Side-chain replacements in a nanobody against a Sordariomycetidae SMP domain-containing protein

The starting design was a 113-residue nanobody set against helices and adjoining loops of an SMP domain-containing protein from Sordariomycetidae. All structures and binding effects described here were computed, not measured. Residues are numbered sequentially along each chain, not by an antibody scheme.

Target: MSTTEQQQLPSREELQQRAVEGHPITTDEVSKIAKTEAELTDGRGPIAGGVAATAQSLKAKQEHFIEVASEVSHKPVNEVTREDAAAVESAEARLLGHRPPKGSTAATIQSIADKNERLMSETKEES

Starting design: QVQLQESGGGLVQAGGSLRLSCAASGNISSNYSMGWYRQAPGKEREFVAAIVGEGLTNYADSVKGRFTISRDNAKNTVYLQMNSLKPEDTAVYYCASFGPYYWGQGTQVTVSS

Co-folded model of the target and the binder:
Amino acid sequence: MSTTEQQQLPSREELQQRAVEGHPITTDEVSKIAKTEAELTDGRGPIAGGVAATAQSLKAKQEHFIEVASEVSHKPVNEVTREDAAAVESAEARLLGHRPPKGSTAATIQSIADKNERLMSETKEES
Amino acid sequence: QVQLQESGGGLVQAGGSLRLSCAASGNISSNYSMGWYRQAPGKEREFVAAIVGEGLTNYADSVKGRFTISRDNAKNTVYLQMNSLKPEDTAVYYCASFGPYYWGQGTQVTVSS
Repeated sequence: MSTTEQQQLPSREELQQRAVEGHPITTDEVSKIAKTEAELTDGRGPIAGGVAATAQSLKAKQEHFIEVASEVSHKPVNEVTREDAAAVESAEARLLGHRPPKGSTAATIQSIADKNERLMSETKEES
Repeated sequence: QVQLQESGGGLVQAGGSLRLSCAASGNISSNYSMGWYRQAPGKEREFVAAIVGEGLTNYADSVKGRFTISRDNAKNTVYLQMNSLKPEDTAVYYCASFGPYYWGQGTQVTVSS
């Protein structure tokens, strides 16, 4: 069996990068991380702010972002609203820990929503 | 764990065309942004184009009307069709998922005058 240190715990940075890249953090993976962390701390149970807690938090944020982005991505392009963009931005920012940059899912949807809003203004009564 | 592999770069005359491809080796949800960024020598990486879902696209002003981003979800592949190329388009082109958060290795595009 392995006789070396049980240092197979991913870093928080690795987990963050994975979640940001859209790779699923699974329930099984969180459970394995929790077991490993408990062994390394010589204690029972998870630690607040530890790697397992981080993994669970990122999994939840990732799942929420997927849900919100999926809802918007299935809309006709001309029906994408600024409210849609705000919802996606909130979910993405929570996952990232900062405002989504240019080229992000939220930024792309915001650009579309702004175009739709401008077109709607331009089609108001001609006078 | 996911690898992004760019291809299709090379040397082309001004006014010419190239088509870049980016194949993903793992599952990337189509609900996330995938796109192209570029970096010319001595400059910061800049956004070129992004796609969310099947048709939610955004382009940098400098490439609008000349470049077209598309994707083939069955192949987990994103494409950048580059037409009317200019020497200013010379750069290393990077495929990225989720905006700038995951990068491929890059492919060189050189546009000669």

In CDR1, Asn31 and Tyr32 lay on the target helix bearing Phe65 to Ser73, while Ser33 met the target's Gly103 to Thr105. In CDR2, Val52, Leu56 and Asn58 contacted the helix running from target Thr105 to Ile112. CDR3 rested against target Val20, Glu21, Phe65, Leu96 and Pro101.

Our calculations indicated that Y32H/S33D/V52A strongly disfavored complex formation. The mutant could not be placed reliably, so its contacts were unknown. The replacements shrank the ring lying on target Phe65 and Ile66, put a charge beside the Gly103 loop and trimmed the valine on target Thr105 and Thr108. Any of these could have been responsible.

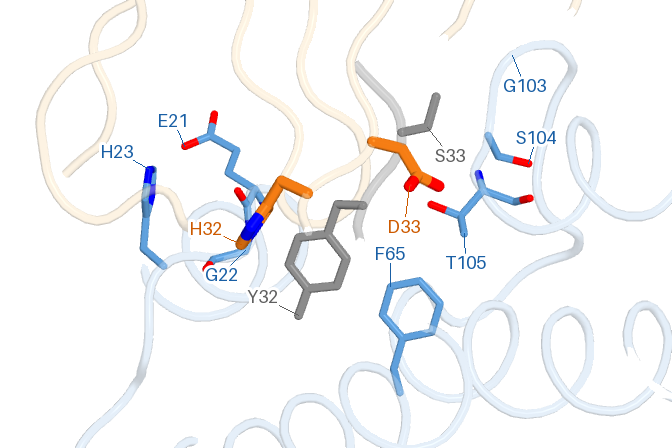
S33D and Y32H overlaid on the earlier pose near target Gly22, Phe65 and Thr105, with old side chains gray, new ones orange and target residues blue. Here and below, any dashes link polar atoms that lie close in one sampled model; the discussion ignores those that don't recur across predictions.

The S29N/N31I mutant was compared with the starting design, and its predicted binding was far better. Asn31 had hydrogen-bonded to target Ser70 and Ser73. Ile31 instead packed against Ile66, Ala69 and Ser70, and its backbone bonded to target Thr105. Asn29 only grazed target Ile66. Covering this largely nonpolar helix face probably helped, although the replacements were not separated. Both were kept.

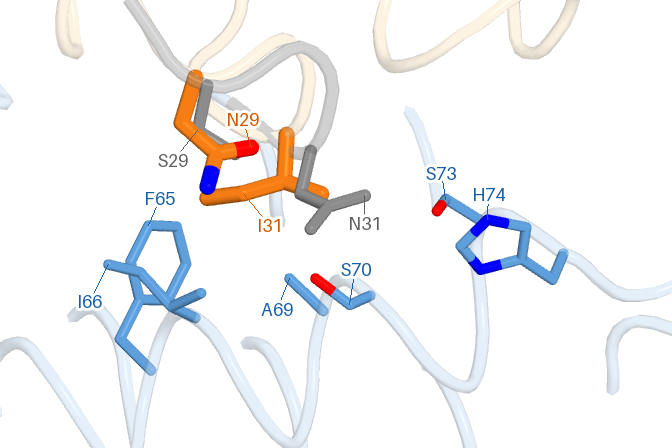
N31I and S29N beside target Ile66, Ala69 and Ser70.

When introduced into this improved binder, Y32N/Y101R severely impaired modelled binding. Tyr32 had packed on target Gly22, Phe65 and Ile66, which the small, polar Asn32 largely left uncovered. Arg101 lost the tyrosine's contacts with target Leu96 and His98. Both losses of aromatic surface may have contributed.

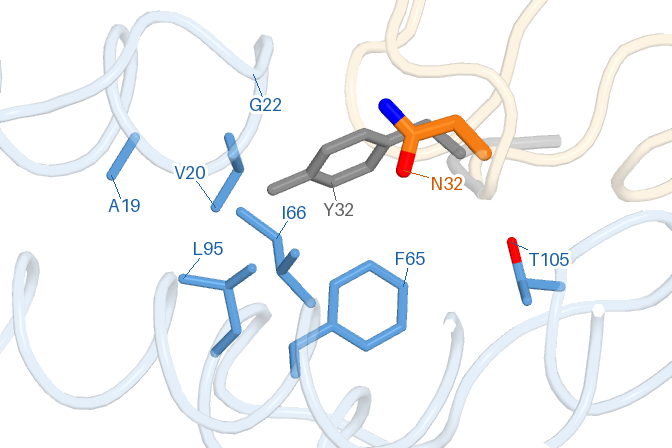
Y32N near target Gly22, Phe65 and Ile66.

Y32I/L56T was predicted to weaken binding sharply, and no dependable pose emerged. Isoleucine kept position 32 nonpolar but lacked the ring's reach. Threonine was shorter and more polar than Leu56, which had lain among target Val77, Ile109 and Ile112.

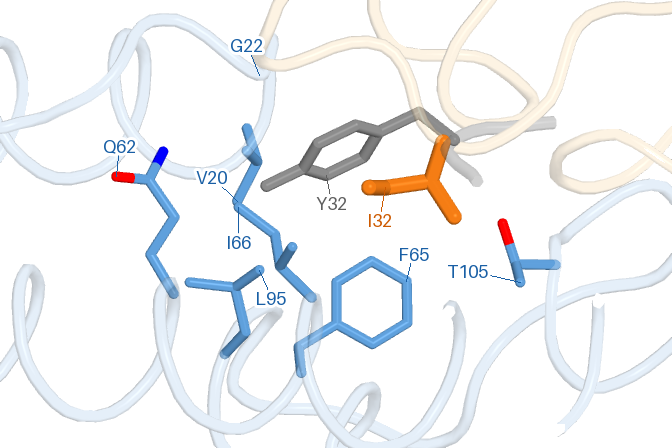
Y32I overlaid on the earlier pose near target Gly22, Phe65 and Ile66.

Per the model, binding after A50I/T57R fell steeply, again without a reliable pose. Ala50 had sat against target Gly103, and Thr57 had only skirted target Thr108 and Ile112. Both replacements added bulk, but these contacts did not reveal the cause.

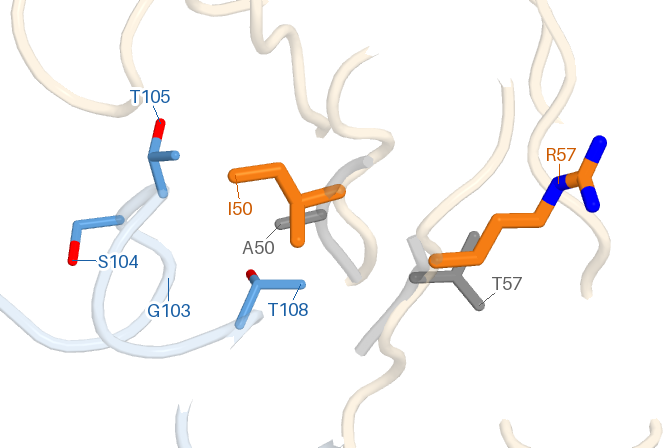
A50I and T57R near target Gly103 and Thr108.

Given S33A/G55R/N58D, the mutant was expected to surpass the best design so far. Ala33 gave up the serine's hydrogen bond to target Gly103 but kept its backbone bond to Thr105. Arg55 reached the backbone of target His74. Asp58 preserved the bond to target Ser111 and added a salt bridge with Lys115, a plausible source of the gain. Elsewhere, the binder's Tyr32 bonded to the backbone of target Ala19. All three replacements were carried forward.

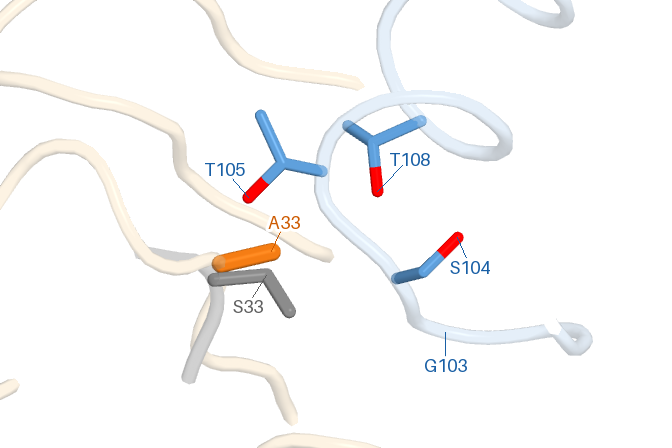
S33A beside target Gly103, Ser104 and Thr105.

Calculations indicated that I28A/A33H/Y102W strongly disfavored the complex. Position 28 remained peripheral, and Trp102 lost the tyrosine's hydrogen bonds to target Gln17 and Glu21. His33 bonded to target Gly103 and Thr108, but the pose shifted and the binder's Ile31 left target Phe65, Ala69 and Ser70. The larger histidine may have pushed CDR1 away from that helix.

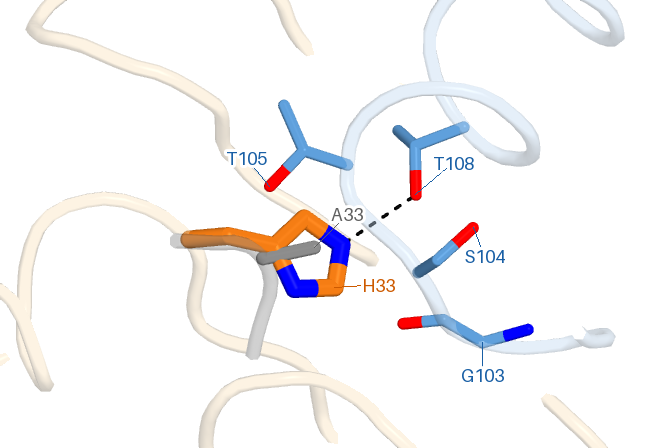
A33H beside target Gly103, Thr105 and Thr108.

The G26R/V52Y/D58S mutant was judged a far worse binder computationally, and its placement was uncertain. Ser58 could not retain the salt bridge with target Lys115, and tyrosine may have been too large for the valine's place on target Thr105 and Thr108. Gly26 had only brushed target His23.

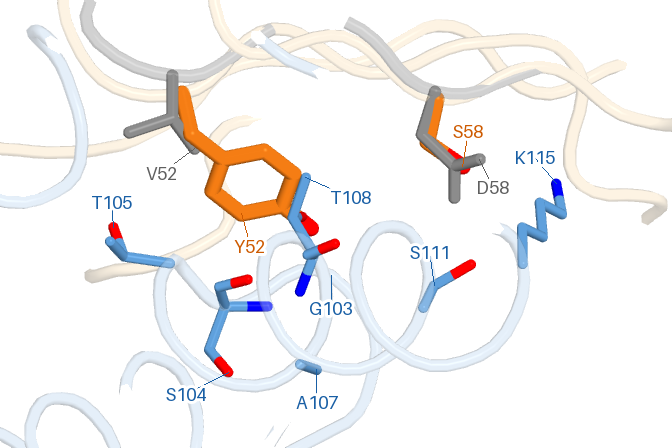
V52Y and D58S overlaid on the earlier pose near target Thr105, Thr108 and Lys115.

Introducing Y32G/R55A/F98Y greatly impaired predicted binding and shifted the pose. Gly32 lost the tyrosine's packing and its bond to target Ala19, while Ala55 no longer reached target His74. Tyr98 settled on target Gly22 and Phe65, previously covered by Tyr32, but a ring supplied from CDR3 apparently did not compensate.

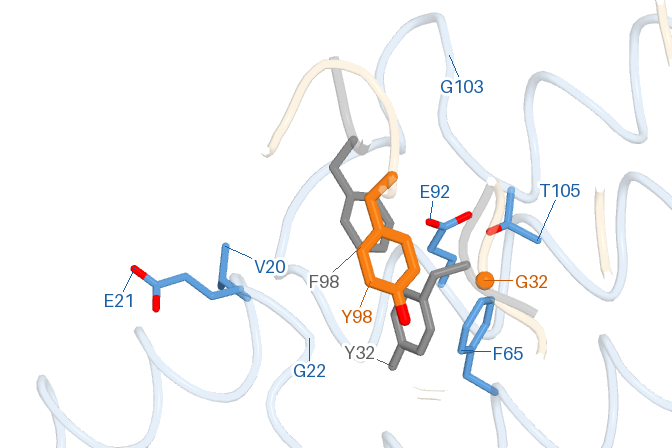
F98Y and Y32G near target Gly22 and Phe65.

F98G/P100G/Y101V improved modelled binding. By this stage the three original CDR3 residues scarcely touched the target, and their replacements did little more. New hydrogen bonds appeared elsewhere, from the binder's Val2 backbone to target Glu21 and from its Tyr32 to target Gln62. A smaller, more flexible CDR3 may have let neighboring residues settle closer. This mutant became the best design so far.

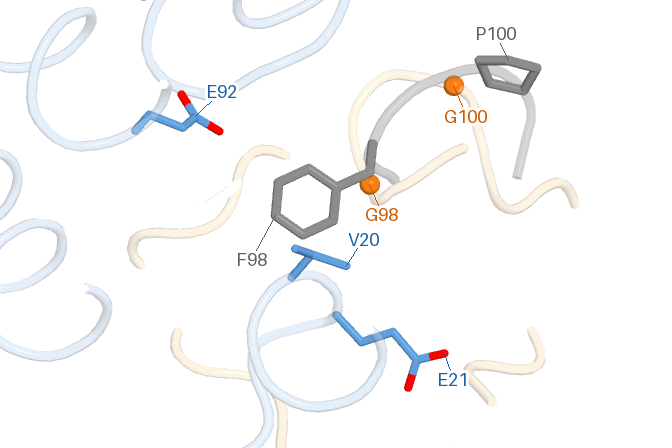
F98G and P100G near target Val20, Glu21 and Glu92.

In the model, binding after I31R/A50I/Y102N moved neither up nor down appreciably. Arg31 lost target Phe65 but packed along the same helix and hydrogen-bonded to Ser70, Ser73 and His74. Asn102 kept the bond to target Glu21. Ile50 packed on target Gly103 and Thr108, so isoleucine could fit there, at least in this background. The replacements were not adopted.

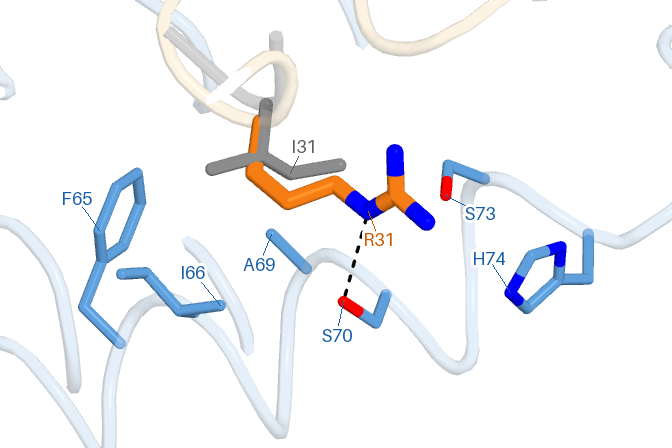
I31R beside target Ser70, Ser73 and His74.

With I31V/Y32L/D58W, the binder was expected to fall far short of the best design so far, and it had no trustworthy pose. Leucine could not supply the hydrogen bonds of Tyr32 to target Ala19 and Gln62, nor could tryptophan pair with the charge of target Lys115. Valine also offered less surface to the target helix than Ile31.

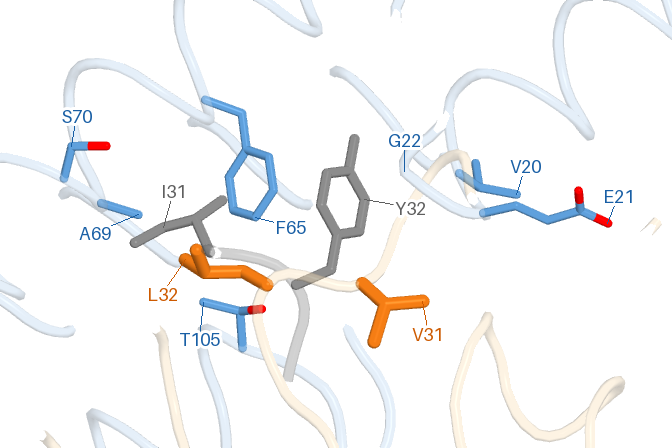
Y32L and I31V overlaid on the earlier pose near target Gly22, Phe65 and Ala69.

Our calculations indicated that I31Y/L56I/T57F disfavored complex formation. Tyr31 lay toward target Ser73 and left Phe65 and Ile66. Ile56 kept target Ser73 but lost Val72, Val77 and Ile109, while Phe57 stayed marginal. Poorer nonpolar packing at both sites was a likely explanation.

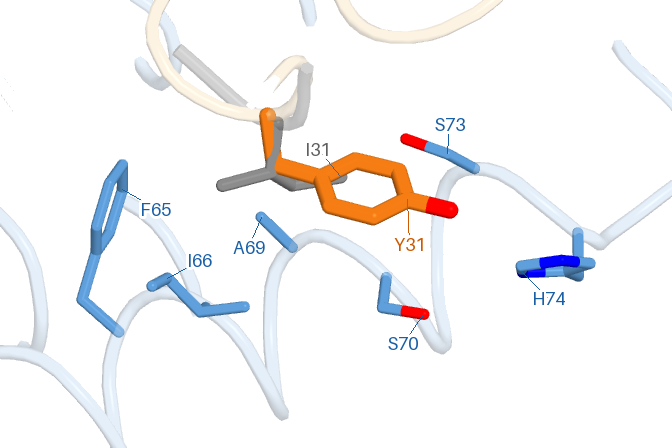
I31Y beside target Ala69, Ser70 and Ser73.

The G26D/I31L/Y102R mutant was scored against the best design so far, and its predicted binding was about equivalent. Leu31 retained the isoleucine's contacts except target Phe65. Asp26 hydrogen-bonded to target His23, and Arg102 formed a salt bridge with target Glu21. These gains may have been offset in CDR2, where Arg55 and Leu56 lost contacts. The mutant was set aside.

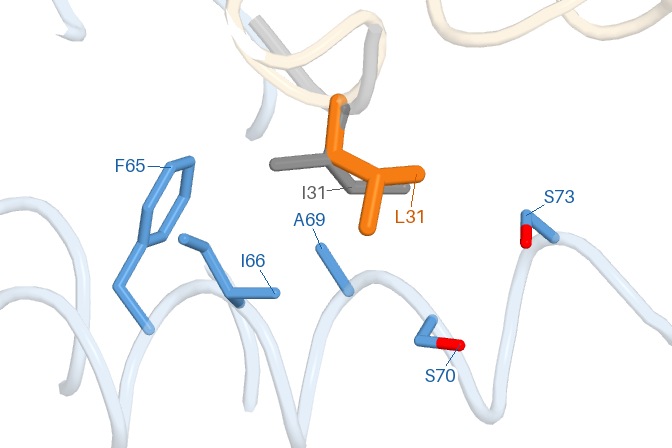
I31L beside target Ile66, Ala69 and Ser70.

When introduced together, I31Y/Y32H impaired computed binding. Tyr31 again missed target Phe65 and Ile66. His32 still packed on target Gly22 and Phe65 but did not bond to Ala19 or Gln62, suggesting that a shorter ring was only a partial substitute.

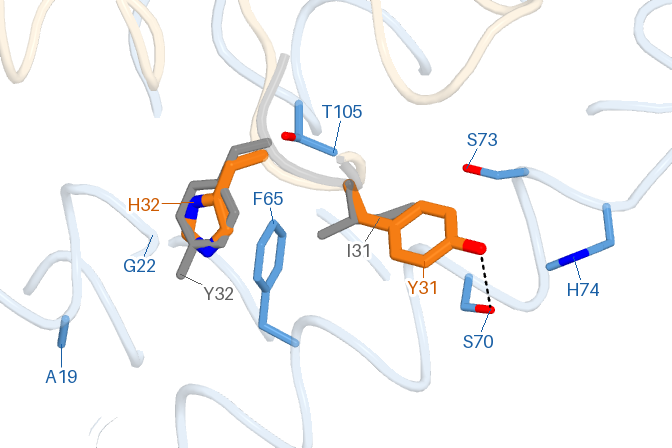
Y32H and I31Y near target Gly22, Phe65 and Ser70.

I28L/I31V/Y32N was predicted to weaken binding. Leu28 gained packing on target Gly22, and Val31 kept most of the isoleucine's contacts, losing target Phe65. Asn32 made only glancing contact, which was probably the larger loss.

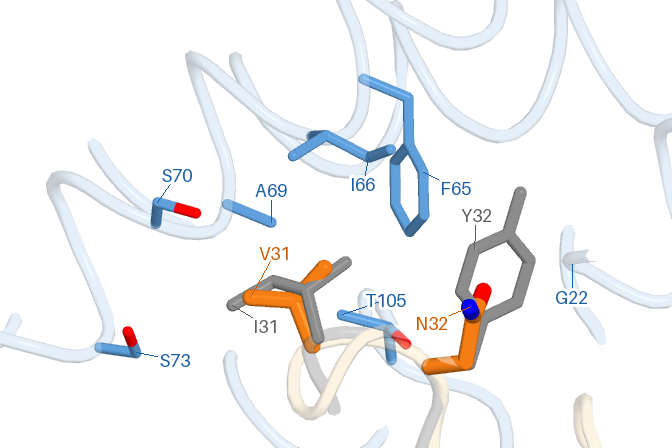
I31V and Y32N near target Gly22, Phe65 and Ile66.

Modelled binding after N27T/Y32V/L56W moved downward. Thr27 preserved the backbone bond to target His23, and Trp56 extended the leucine's packing to target Val80 and Ile112. Val32, however, kept only target Val20 and Glu21. Any benefit from the tryptophan was apparently outweighed.

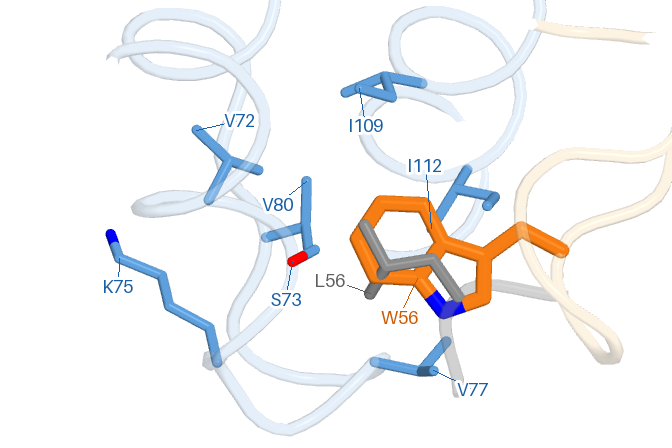
L56W among target Val77, Val80, Ile109 and Ile112.

Given I31V/Y32N, the mutant was expected to bind less well than the best design so far. Val31 again lost target Phe65, and Asn32 packed only on target Gly22. The pair was thus unfavorable with or without I28L, though its two replacements remained unseparated.

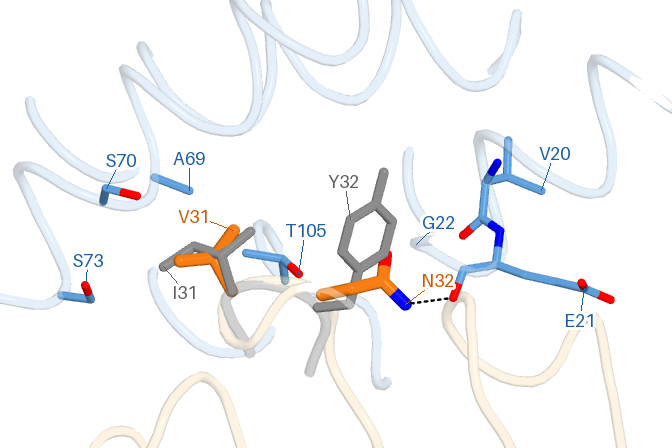
Y32N and I31V near target Gly22, Ala69 and Ser70.

Calculations indicated that A33H/A50V/G99H strongly disfavored the complex. His33 bonded to the target backbone at Gly103 and Thr105, Val50 packed on target Thr108, and His99 bonded to target Val20 and Glu92. Meanwhile, the binder's Val2 and Tyr32 lost their bonds to target Glu21 and Gln62. The contacts did not fully explain so large a drop, although crowding or burial of the polar rings was possible.

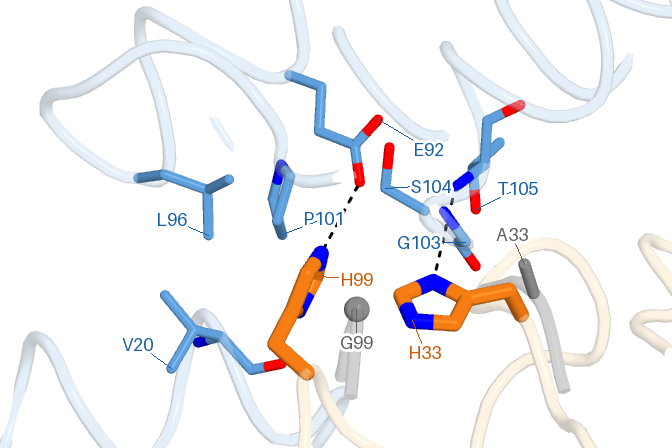
A33H and G99H near target Val20, Glu92, Gly103 and Thr105.

The best design overall carried S29N/N31I/S33A/G55R/N58D/F98G/P100G/Y101V. It was predicted to bind far better than the starting design, with a confidently modelled interface.

Final design: QVQLQESGGGLVQAGGSLRLSCAASGNINSIYAMGWYRQAPGKEREFVAAIVGERLTDYADSVKGRFTISRDNAKNTVYLQMNSLKPEDTAVYYCASGGGVYWGQGTQVTVSS

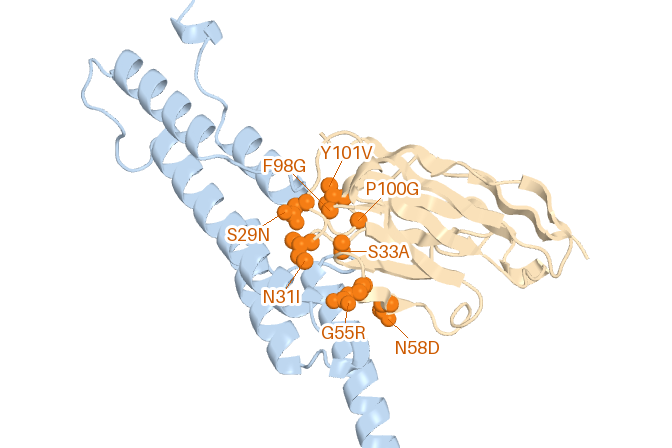
The final complex, with the target pale blue, the binder pale orange and side chains that differ from the start as orange spheres.

Taken together, the predictions favored an interface carried by CDR1 and CDR2, although no replacement was tested alone. Tyrosine was preferred at binder position 32, where it spanned target Val20 to Gly22, Phe65 and Ile66 and bonded to Ala19 and Gln62. Every mutant lacking it fared worse. Position 31 suited a side chain with an extended aliphatic portion against target Ile66 and Ala69: isoleucine was retained, leucine and arginine appeared tolerated, and valine and tyrosine occurred only in poorer mutants. Position 33 favored a small, uncharged residue beside target Thr105, with histidine and aspartate best avoided.

In CDR2, the predictions favored valine at 52 against target Thr105 and Thr108, arginine at 55 reaching target His74, leucine at 56 on target Val77 and Ile109, and aspartate at 58 opposite target Lys115. In CDR3, they favored small residues at 98 to 101 and a hydrogen-bond donor at 102 facing target Glu21. Added bulk that gained local contacts while disturbing those of Ile31 or Tyr32 was predicted to be a poor trade.